Scientist: A tryptophan stands out among the acidic residues at this site on a nucleotidyltransferase domain protein from an unclassified Synechococcus.

The target sequence is MEPSLERPDQIYLFGSRARGDWDGLSDTDLLVVAANKHLAETWADQVLDSGLAEDVIGLDREAWAQLPKSTSVVWRNAAKVAIPLLAERP

The starting binder, a nanobody, is QVQLQESGGGLVQPGGSLRLSCAASGRDFSLRGHGWFRQAPGKGREFVASIDQLDDSTDYTDSVKGRFTISRDNAKNTMYLQMNNLKPEDTATYYCARVSSSYRYDGTYRPYHWGQGTQVTVSS

This is the structural model for those sequences.
Amino acid sequence: MEPSLERPDQIYLFGSRARGDWDGLSDTDLLVVAANKHLAETWADQVLDSGLAEDVIGLDREAWAQLPKSTSVVWRNAAKVAIPLLAERP
Amino acid sequence: QVQLQESGGGLVQPGGSLRLSCAASGRDFSLRGHGWFRQAPGKGREFVASIDQLDDSTDYTDSVKGRFTISRDNAKNTMYLQMNNLKPEDTATYYCARVSSSYRYDGTYRPYHWGQGTQVTVSS
């Protein structure tokens, strides 16, 4: 398992845009997964500064893995419908 | 569309308490960071408090620590600000906002949707 300094593990689209019930006024929500919390926050800040989304949430791998087991129905569903935006690593 | 509506403002004596509410319409309340900001006459809008969407961790500006408590009830799509031991310098219009929890460039969260504001006046 090797942390990537060139990109996060993944960037996901989530929320209304991932569900398909968005319009032009809806927020774009992104979620960044990286090896640890610091990297995830660093990448999330960079993605936010690029103007791709209004809100970017950074999660480490453990936090991401726990979302399908969350007691929150909303977070479980967000994880279920999230759409990966980065190509898989070779 | 999200709409944020504040309530609970009013006139109170120094040392008194108020509880502000911020009701959000729409979906995904629990997926969003939220915060309170305030603006006194003739001044810019300043950060007061925030609550994180993942673990409910909170942050406060120094002048309100120990006196103000932010919380939320995801079942009711509502965020709260409990304000105790109010002082005249707390007089302001208080706004709730959605904030990006991932960006803390200047020690504050980046707001991107605002409510209409509720007036809090602390005067004897």
């Amino acid at each position: 398992m090797e942390p990537s300094l060139e990109r996060p593990d993944q960037i996901y689209l989530f929320g209304s845009r991932a569900r398909g019930d968005w319009d032009g006024l809806s927020d774009t929500d992104l979620l960044v997964v990286a090896a640890n919390k610091h990297l995830a926050e660093t990448w999330a800040d960079q993605v936010l500064d690029s103007g791709l989304a209004e809100d970017v949430i950074g999660l480490d791998r453990e936090a991401w893995a726990q979302l399908p087991k969350s007691t929150s129905v909303v977070w479980r569903n967000a994880a279920k419908v999230a759409i990966p935006l980065l190509a898989e690593r070779p | 569309q999200v709409q944020l509506q504040e309530s609970g403002g009013g006139l109170v004596q120094p040392g008194g308490s108020l509880r502000l509410s911020c009701a959000a319409s729409g979906r995904d309340f629990s997926l969003r960071g939220h915060g309170w900001f305030r603006q006194a006459p003739g001044k810019g809008r300043e950060f007061v408090a925030s609550i994180d969407q993942l673990d409910d961790s909170t942050d406060y500006t120094d002048s309100v620590k120990g006196r103000f408590t932010i919380s939320r009830d995801n079942a009711k799509n509502t965020m709260y600000l409990q304000m105790n031991n109010l002082k005249p310098e707390d007089t302001a219009t208080y706004y709730c906002a959605r904030v990006s929890s991932s960006y803390r460039y200047d020690g504050t969260y980046r707001p991107y949707h605002w409510g209409q504001g509720t007036q809090v006046t602390v005067s004897s």

How does the binder meet that tryptophan?

Colleague: All the structures and binding outcomes here are computed, not measured. Numbering runs sequentially along each chain, without an antibody scheme. Target Trp75 meets binder Leu31 in CDR1, the first binding loop, and Gln53 and Leu54 in CDR2. Elsewhere, several binder arginines pair with target aspartates.

Scientist: What does S30E+S101W+Y112F do?

Colleague: Binder Ser30 grazes target Val74 and Trp75. In CDR3, Ser101 has no steady partner, and Tyr112 rests on target Glu54 and Asp55. The variant ranks higher and becomes the incumbent, the design that later replacements build on. Glu30 hydrogen-bonds to target Ser72 and lies against Val74, Trp101 meets target Glu41, and Phe112 keeps the tyrosine's partners. Binder Arg32 and Arg104 also gain salt bridges. The added contacts probably help, though no single replacement can take credit.

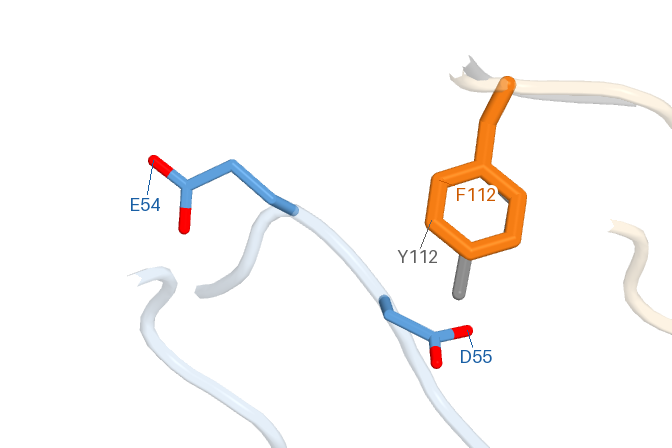
Y112F beside target Glu54 and Asp55, with the old side chain gray, the new one orange and target residues blue. The close-ups each come from a single predicted structure, whose polar contacts are dashed; the discussion ignores those that don't recur across predictions.

Scientist: And L54Y, in CDR2?

Colleague: Leu54 sits against target Leu59 and Trp75. Tyrosine ranks lower, and its complex cannot be modelled reliably. A larger ring with a polar tip may fit this hydrophobic spot poorly.

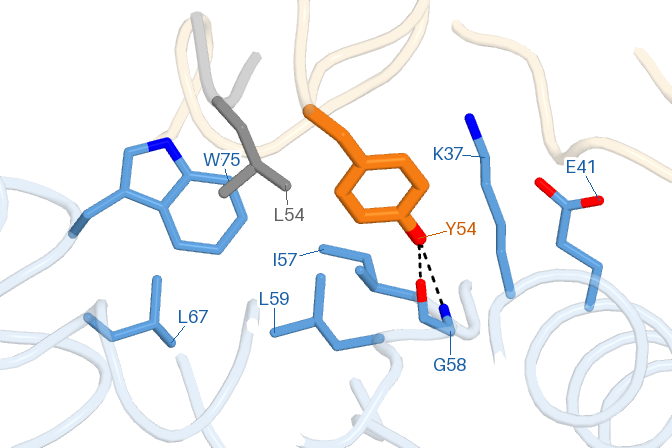
L54Y with target residues including Leu59 and Trp75.

Scientist: What about the reversal, F112Y?

Colleague: Phe112 lies across target Glu54 and Asp55. The ranking hardly moves, so phenylalanine stays. Tyrosine touches the same pair, suggesting that the hydroxyl matters little and that the earlier gain comes from S30E, S101W or both.

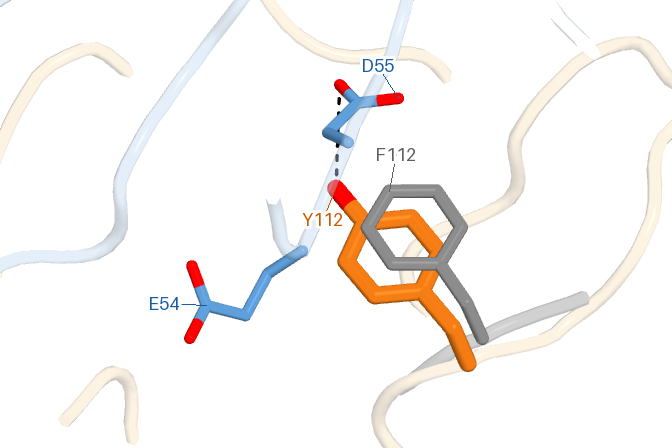
F112Y beside target Glu54 and Asp55.

Scientist: How does D28Y+W101F fare?

Colleague: Binder Asp28, in CDR1, forms a salt bridge with target Arg19 and a hydrogen bond to the Ser16 backbone, though it sits near the like-charged Asp29. Binder Trp101 contacts target Glu41. This pair ranks lower. Tyr28 leans on target Phe14 and Gly15, while Phe101 still reaches Glu41. Binder Arg32 and Arg98 lose their bridges to target Asp27, with Arg98 switching to Asp55. Lost polar pairing may be the cost, but the smaller ring could contribute.

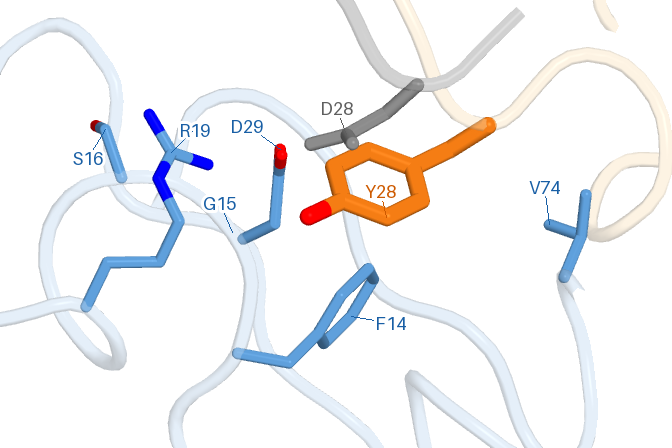
D28Y near target Phe14, Gly15, Ser16 and Arg19.

Scientist: What happens with L31I+Q53M?

Colleague: Leu31 nestles among target Phe14, Val74, Trp75 and Ala78. Binder Gln53 touches Trp75 and hydrogen-bonds to it through the backbone. The variant ranks lower, with no dependable pose. Isoleucine's earlier branching or the loss of glutamine's amide could be responsible.

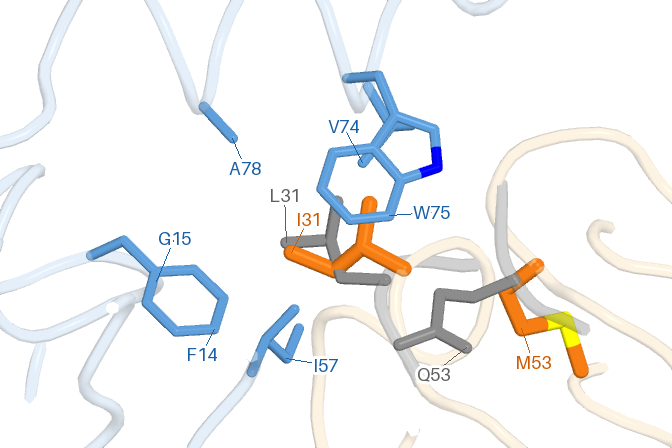
L31I+Q53M near target Phe14, Ile57, Val74 and Trp75.

Scientist: And R27Y+Y103S+R110K?

Colleague: Arg27, in CDR1, pairs with target Asp21 but lies near the positive Arg19. In CDR3, Tyr103 touches target Thr42, and Arg110 touches target Leu48. The result is roughly a tie, and the incumbent stays. Tyr27 skims target Asp27, Ser103 hydrogen-bonds to target Asp45, and Lys110 bridges to target Asp49. Gains and losses may cancel.

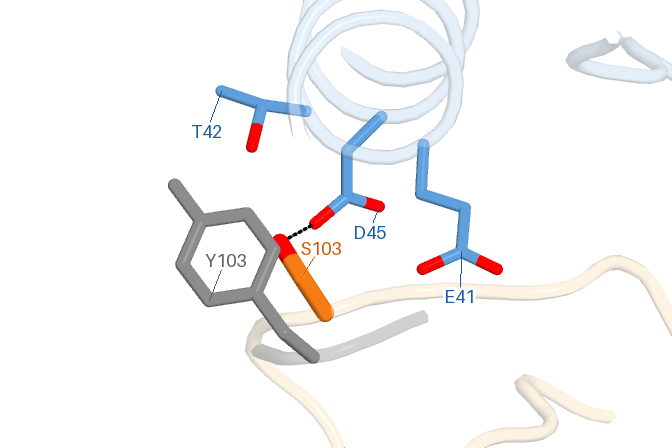
Y103S beside target Glu41, Thr42 and Asp45.

Scientist: What does L31G show?

Colleague: It removes the side chain lying against target Phe14, Val74, Trp75 and Ala78. Glycine ranks far lower, and the binder's placement becomes uncertain. Leucine probably supplies important hydrophobic burial, and glycine may also loosen the loop.

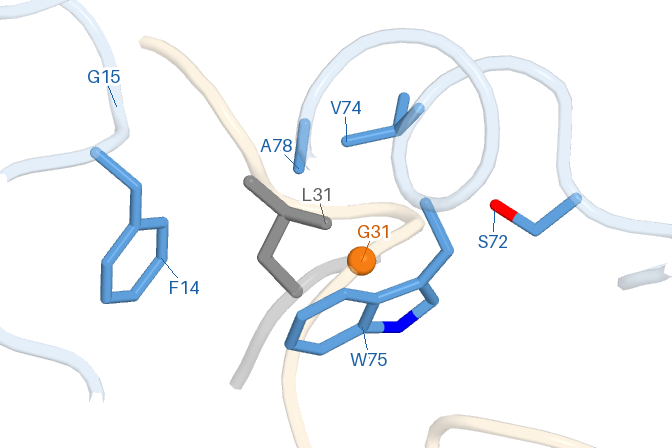
L31G among target Phe14, Val74, Trp75 and Ala78.

Scientist: How about S100D, in CDR3?

Colleague: Ser100 hydrogen-bonds to target Asp55. With aspartate there, the design ranks much lower and yields no trustworthy pose. The likely trouble is that a hydrogen-bond donor becomes a negative charge facing another negative charge.

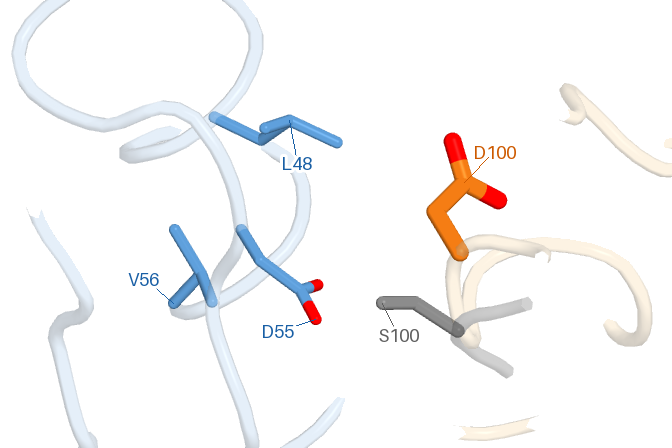
S100D near target Leu48, Asp55 and Val56.

Scientist: And Y103R?

Colleague: Tyr103 rests on target Thr42. Arginine ranks higher and is carried forward. It only brushes target Asp45, while binder Ser100 gains a hydrogen bond to the backbone of target Glu54. A positive charge plausibly suits this acidic helix even without a steady salt bridge.

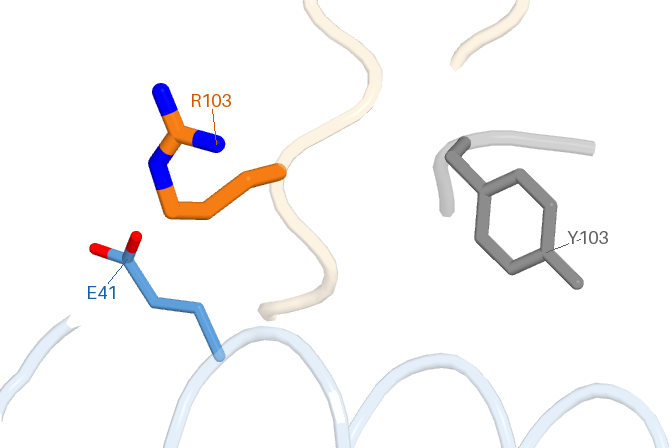
Y103R with target Glu41.

Scientist: What comes of R32Y+S102N?

Colleague: Arg32, in CDR1, bridges to target Asp27 and Asp29, and Ser102, in CDR3, hydrogen-bonds to target Asp45. Together the replacements rank higher, giving a new incumbent. Tyr32 lies against Asp29 and hydrogen-bonds to it, while Asn102 lightly touches target Glu41 and Asp45. Binder Phe112 gains contact with Asp27, though binder Asp28 and Ser100 lose their hydrogen bonds to the target backbone. Tyrosine's mix of packing and hydrogen bonding may outweigh the lost bridges, but its effect is not isolated.

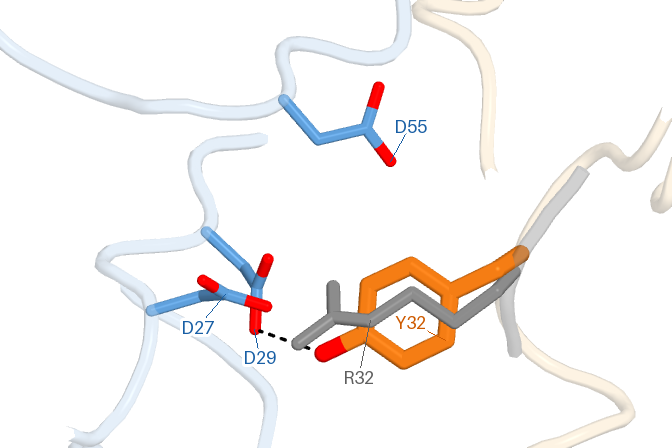
R32Y near target Asp27, Asp29 and Asp55.

Scientist: Where does Q53G land?

Colleague: Gln53 now lies against target Ile57 and Trp75. The variant ranks far lower. Gly53 makes a backbone hydrogen bond to Trp75, but the side-chain packing is gone, and binder Phe112 and His113 lose contacts too. Glutamine seems to help seat the wider interface.

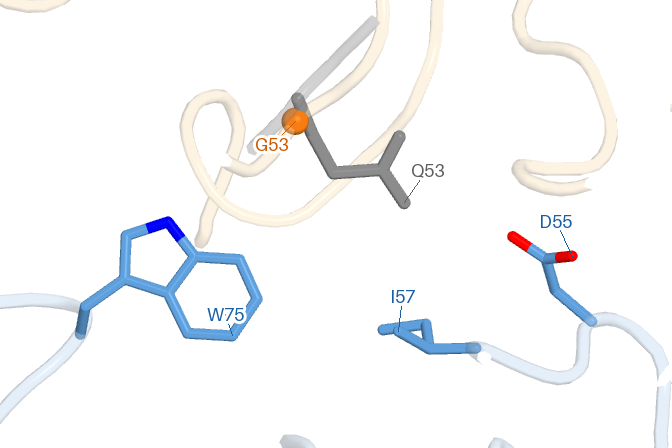
Q53G beside target Asp55, Ile57 and Trp75.

Scientist: What about E30Y+R104S?

Colleague: Glu30 hydrogen-bonds to target Ser72 and touches Val74 and Trp75, whereas Arg104, in CDR3, has no persistent partner. This combination ranks much lower, leaving the pose unresolved. Losing the Ser72 bond could explain it, as could removing positive charge from a binder facing an acidic surface.

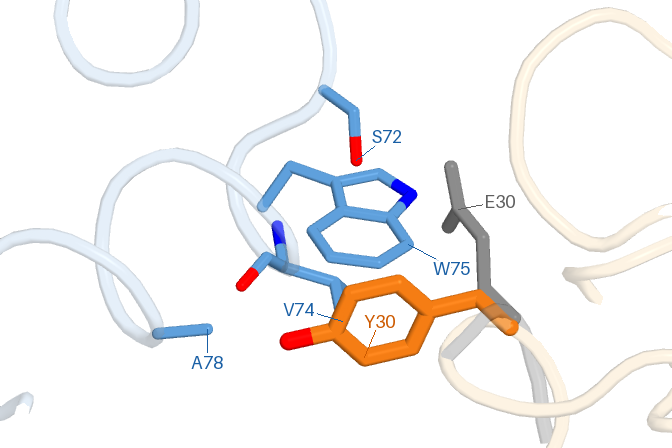
E30Y near target Ser72, Val74, Trp75 and Ala78.

Scientist: And G33S, in CDR1?

Colleague: Gly33 makes no lasting target contact. Serine ranks lower. It makes none either, but the binder shifts: Tyr32 leaves target Asp29 for Phe14, and Gln53 loses target Ile57. Glycine may permit a loop shape that positions those side chains.

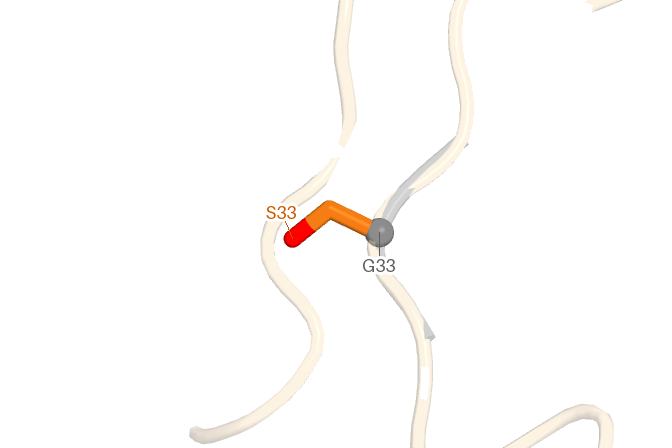
G33S, with no target residue close enough to draw.

Scientist: How does V99L+R104L compare?

Colleague: In CDR3, Val99 just reaches target Asp55, and Arg104 has no steady partner. The pair ranks far lower. Neither leucine engages the target consistently, while binder Gln53 loses target Ile57 and binder Phe112 loses target Asp27. Altered loop shape or lost charge may be responsible. Both variants lacking Arg104 fall sharply, but each carries another replacement.

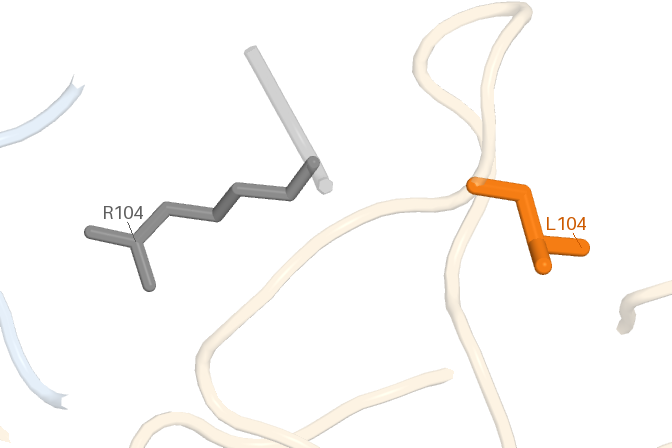
R104L, with no target residue within drawing range.

Scientist: What does R110Y do?

Colleague: Arg110 touches target Leu48 and here bridges to Asp49. Tyrosine ranks about level, so arginine stays. The ring only grazes Leu48, which suggests the salt bridge adds little, perhaps because water competes for those charges.

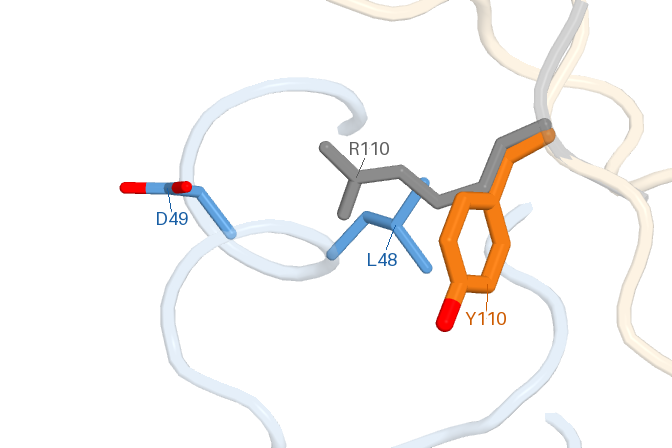
R110Y beside target Leu48 and Asp49.

Scientist: And Q53Y+N102Q+R103E?

Colleague: Gln53 contacts target Ile57 and Trp75, Asn102 skims target Glu41 and Asp45, and Arg103 brushes that same aspartate. The variant ranks far lower, without a reliable pose. Glutamate could be repelled by the acidic helix, and tyrosine could crowd Trp75, but the three effects cannot be separated.

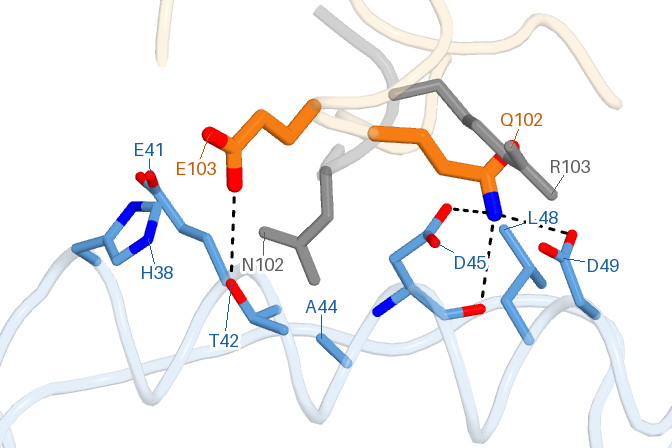
N102Q+R103E near target Glu41, Thr42, Asp45 and Asp49.

Scientist: What happens with S100W?

Colleague: In the incumbent, Ser100 sits against target Leu48. Tryptophan ranks much lower, and no convincing complex emerges. Taken with S100D, this suggests a tight space suited to a small, uncharged side chain.

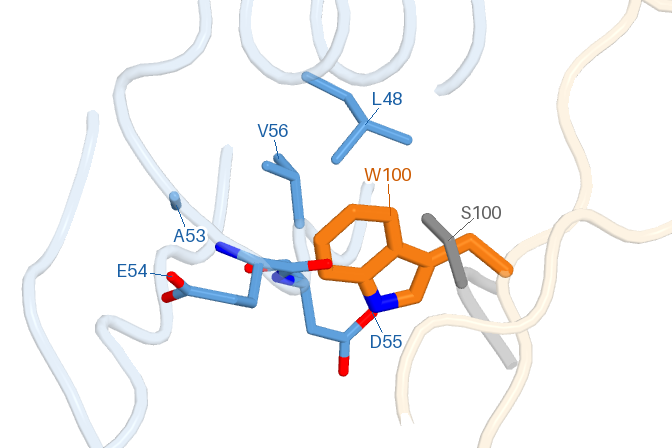
S100W near target Leu48, Glu54, Asp55 and Val56.

Scientist: How about Y105S, in CDR3?

Colleague: Tyr105 has no steady contact with the target. Serine ranks higher and joins the incumbent. It has no partner either, but binder Asn102 gains a hydrogen bond to the backbone of target Glu41. Direct contacts do not explain the gain; the smaller residue may let the loop settle differently.

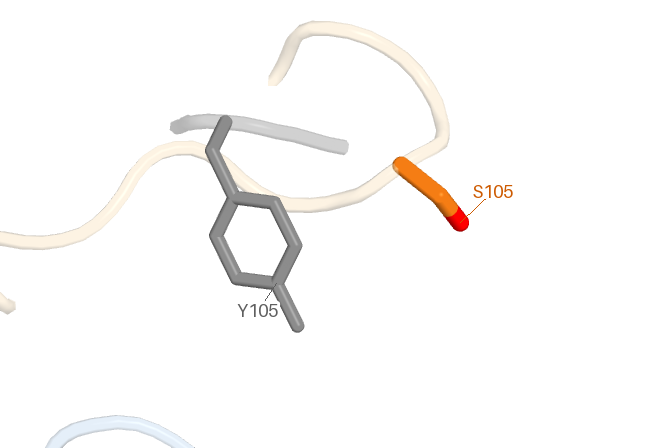
Y105S, with no target residue near enough to show.

Scientist: Which design comes out best overall?

Colleague: The one carrying S30E+R32Y+S101W+S102N+Y103R+Y105S+Y112F. It ranks far higher than the start, and its interface is predicted with confidence.

Its sequence is QVQLQESGGGLVQPGGSLRLSCAASGRDFELYGHGWFRQAPGKGREFVASIDQLDDSTDYTDSVKGRFTISRDNAKNTMYLQMNNLKPEDTATYYCARVSWNRRSDGTYRPFHWGQGTQVTVSS

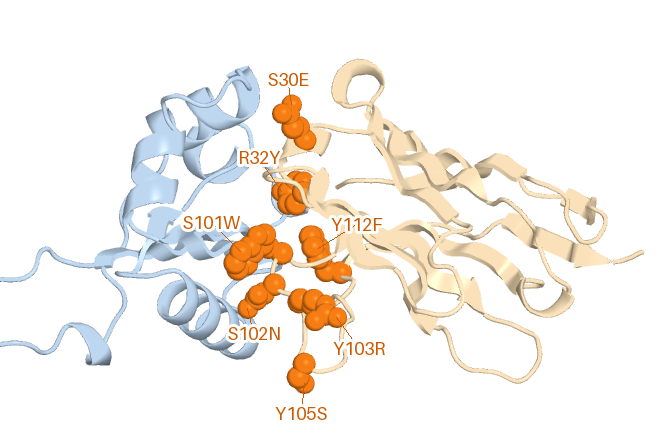
The whole final complex, with the target pale blue, the binder pale orange and side chains that differ from the start as orange spheres.

Scientist: So what does this target want from a binder?

Colleague: The predictions favor close packing around target Trp75, supplied by leucines at binder positions 31 and 54 and glutamine at 53. In the best model, binder Glu30 hydrogen-bonds to target Ser72, binder Tyr32 to target Asp29, and binder Asp28 pairs with target Arg19, although none of those three is tested alone.

In CDR3, they favor a small, neutral residue at 100, arginine at 103 and serine over tyrosine at 105. Binder Trp101 spans the target's helix at Glu41 and Ala44 and its strand from Val56 to Gly58, while binder Asn102 hydrogen-bonds to that helix. Either phenylalanine or tyrosine serves at 112, and position 110 appears tolerant.

They disfavor stripping the side chain from binder position 31 or 53, putting tyrosine at 54, placing acid or bulk at 100, and swapping Gly33 for serine. More tentatively, they favor keeping binder Arg104 against so acidic a target.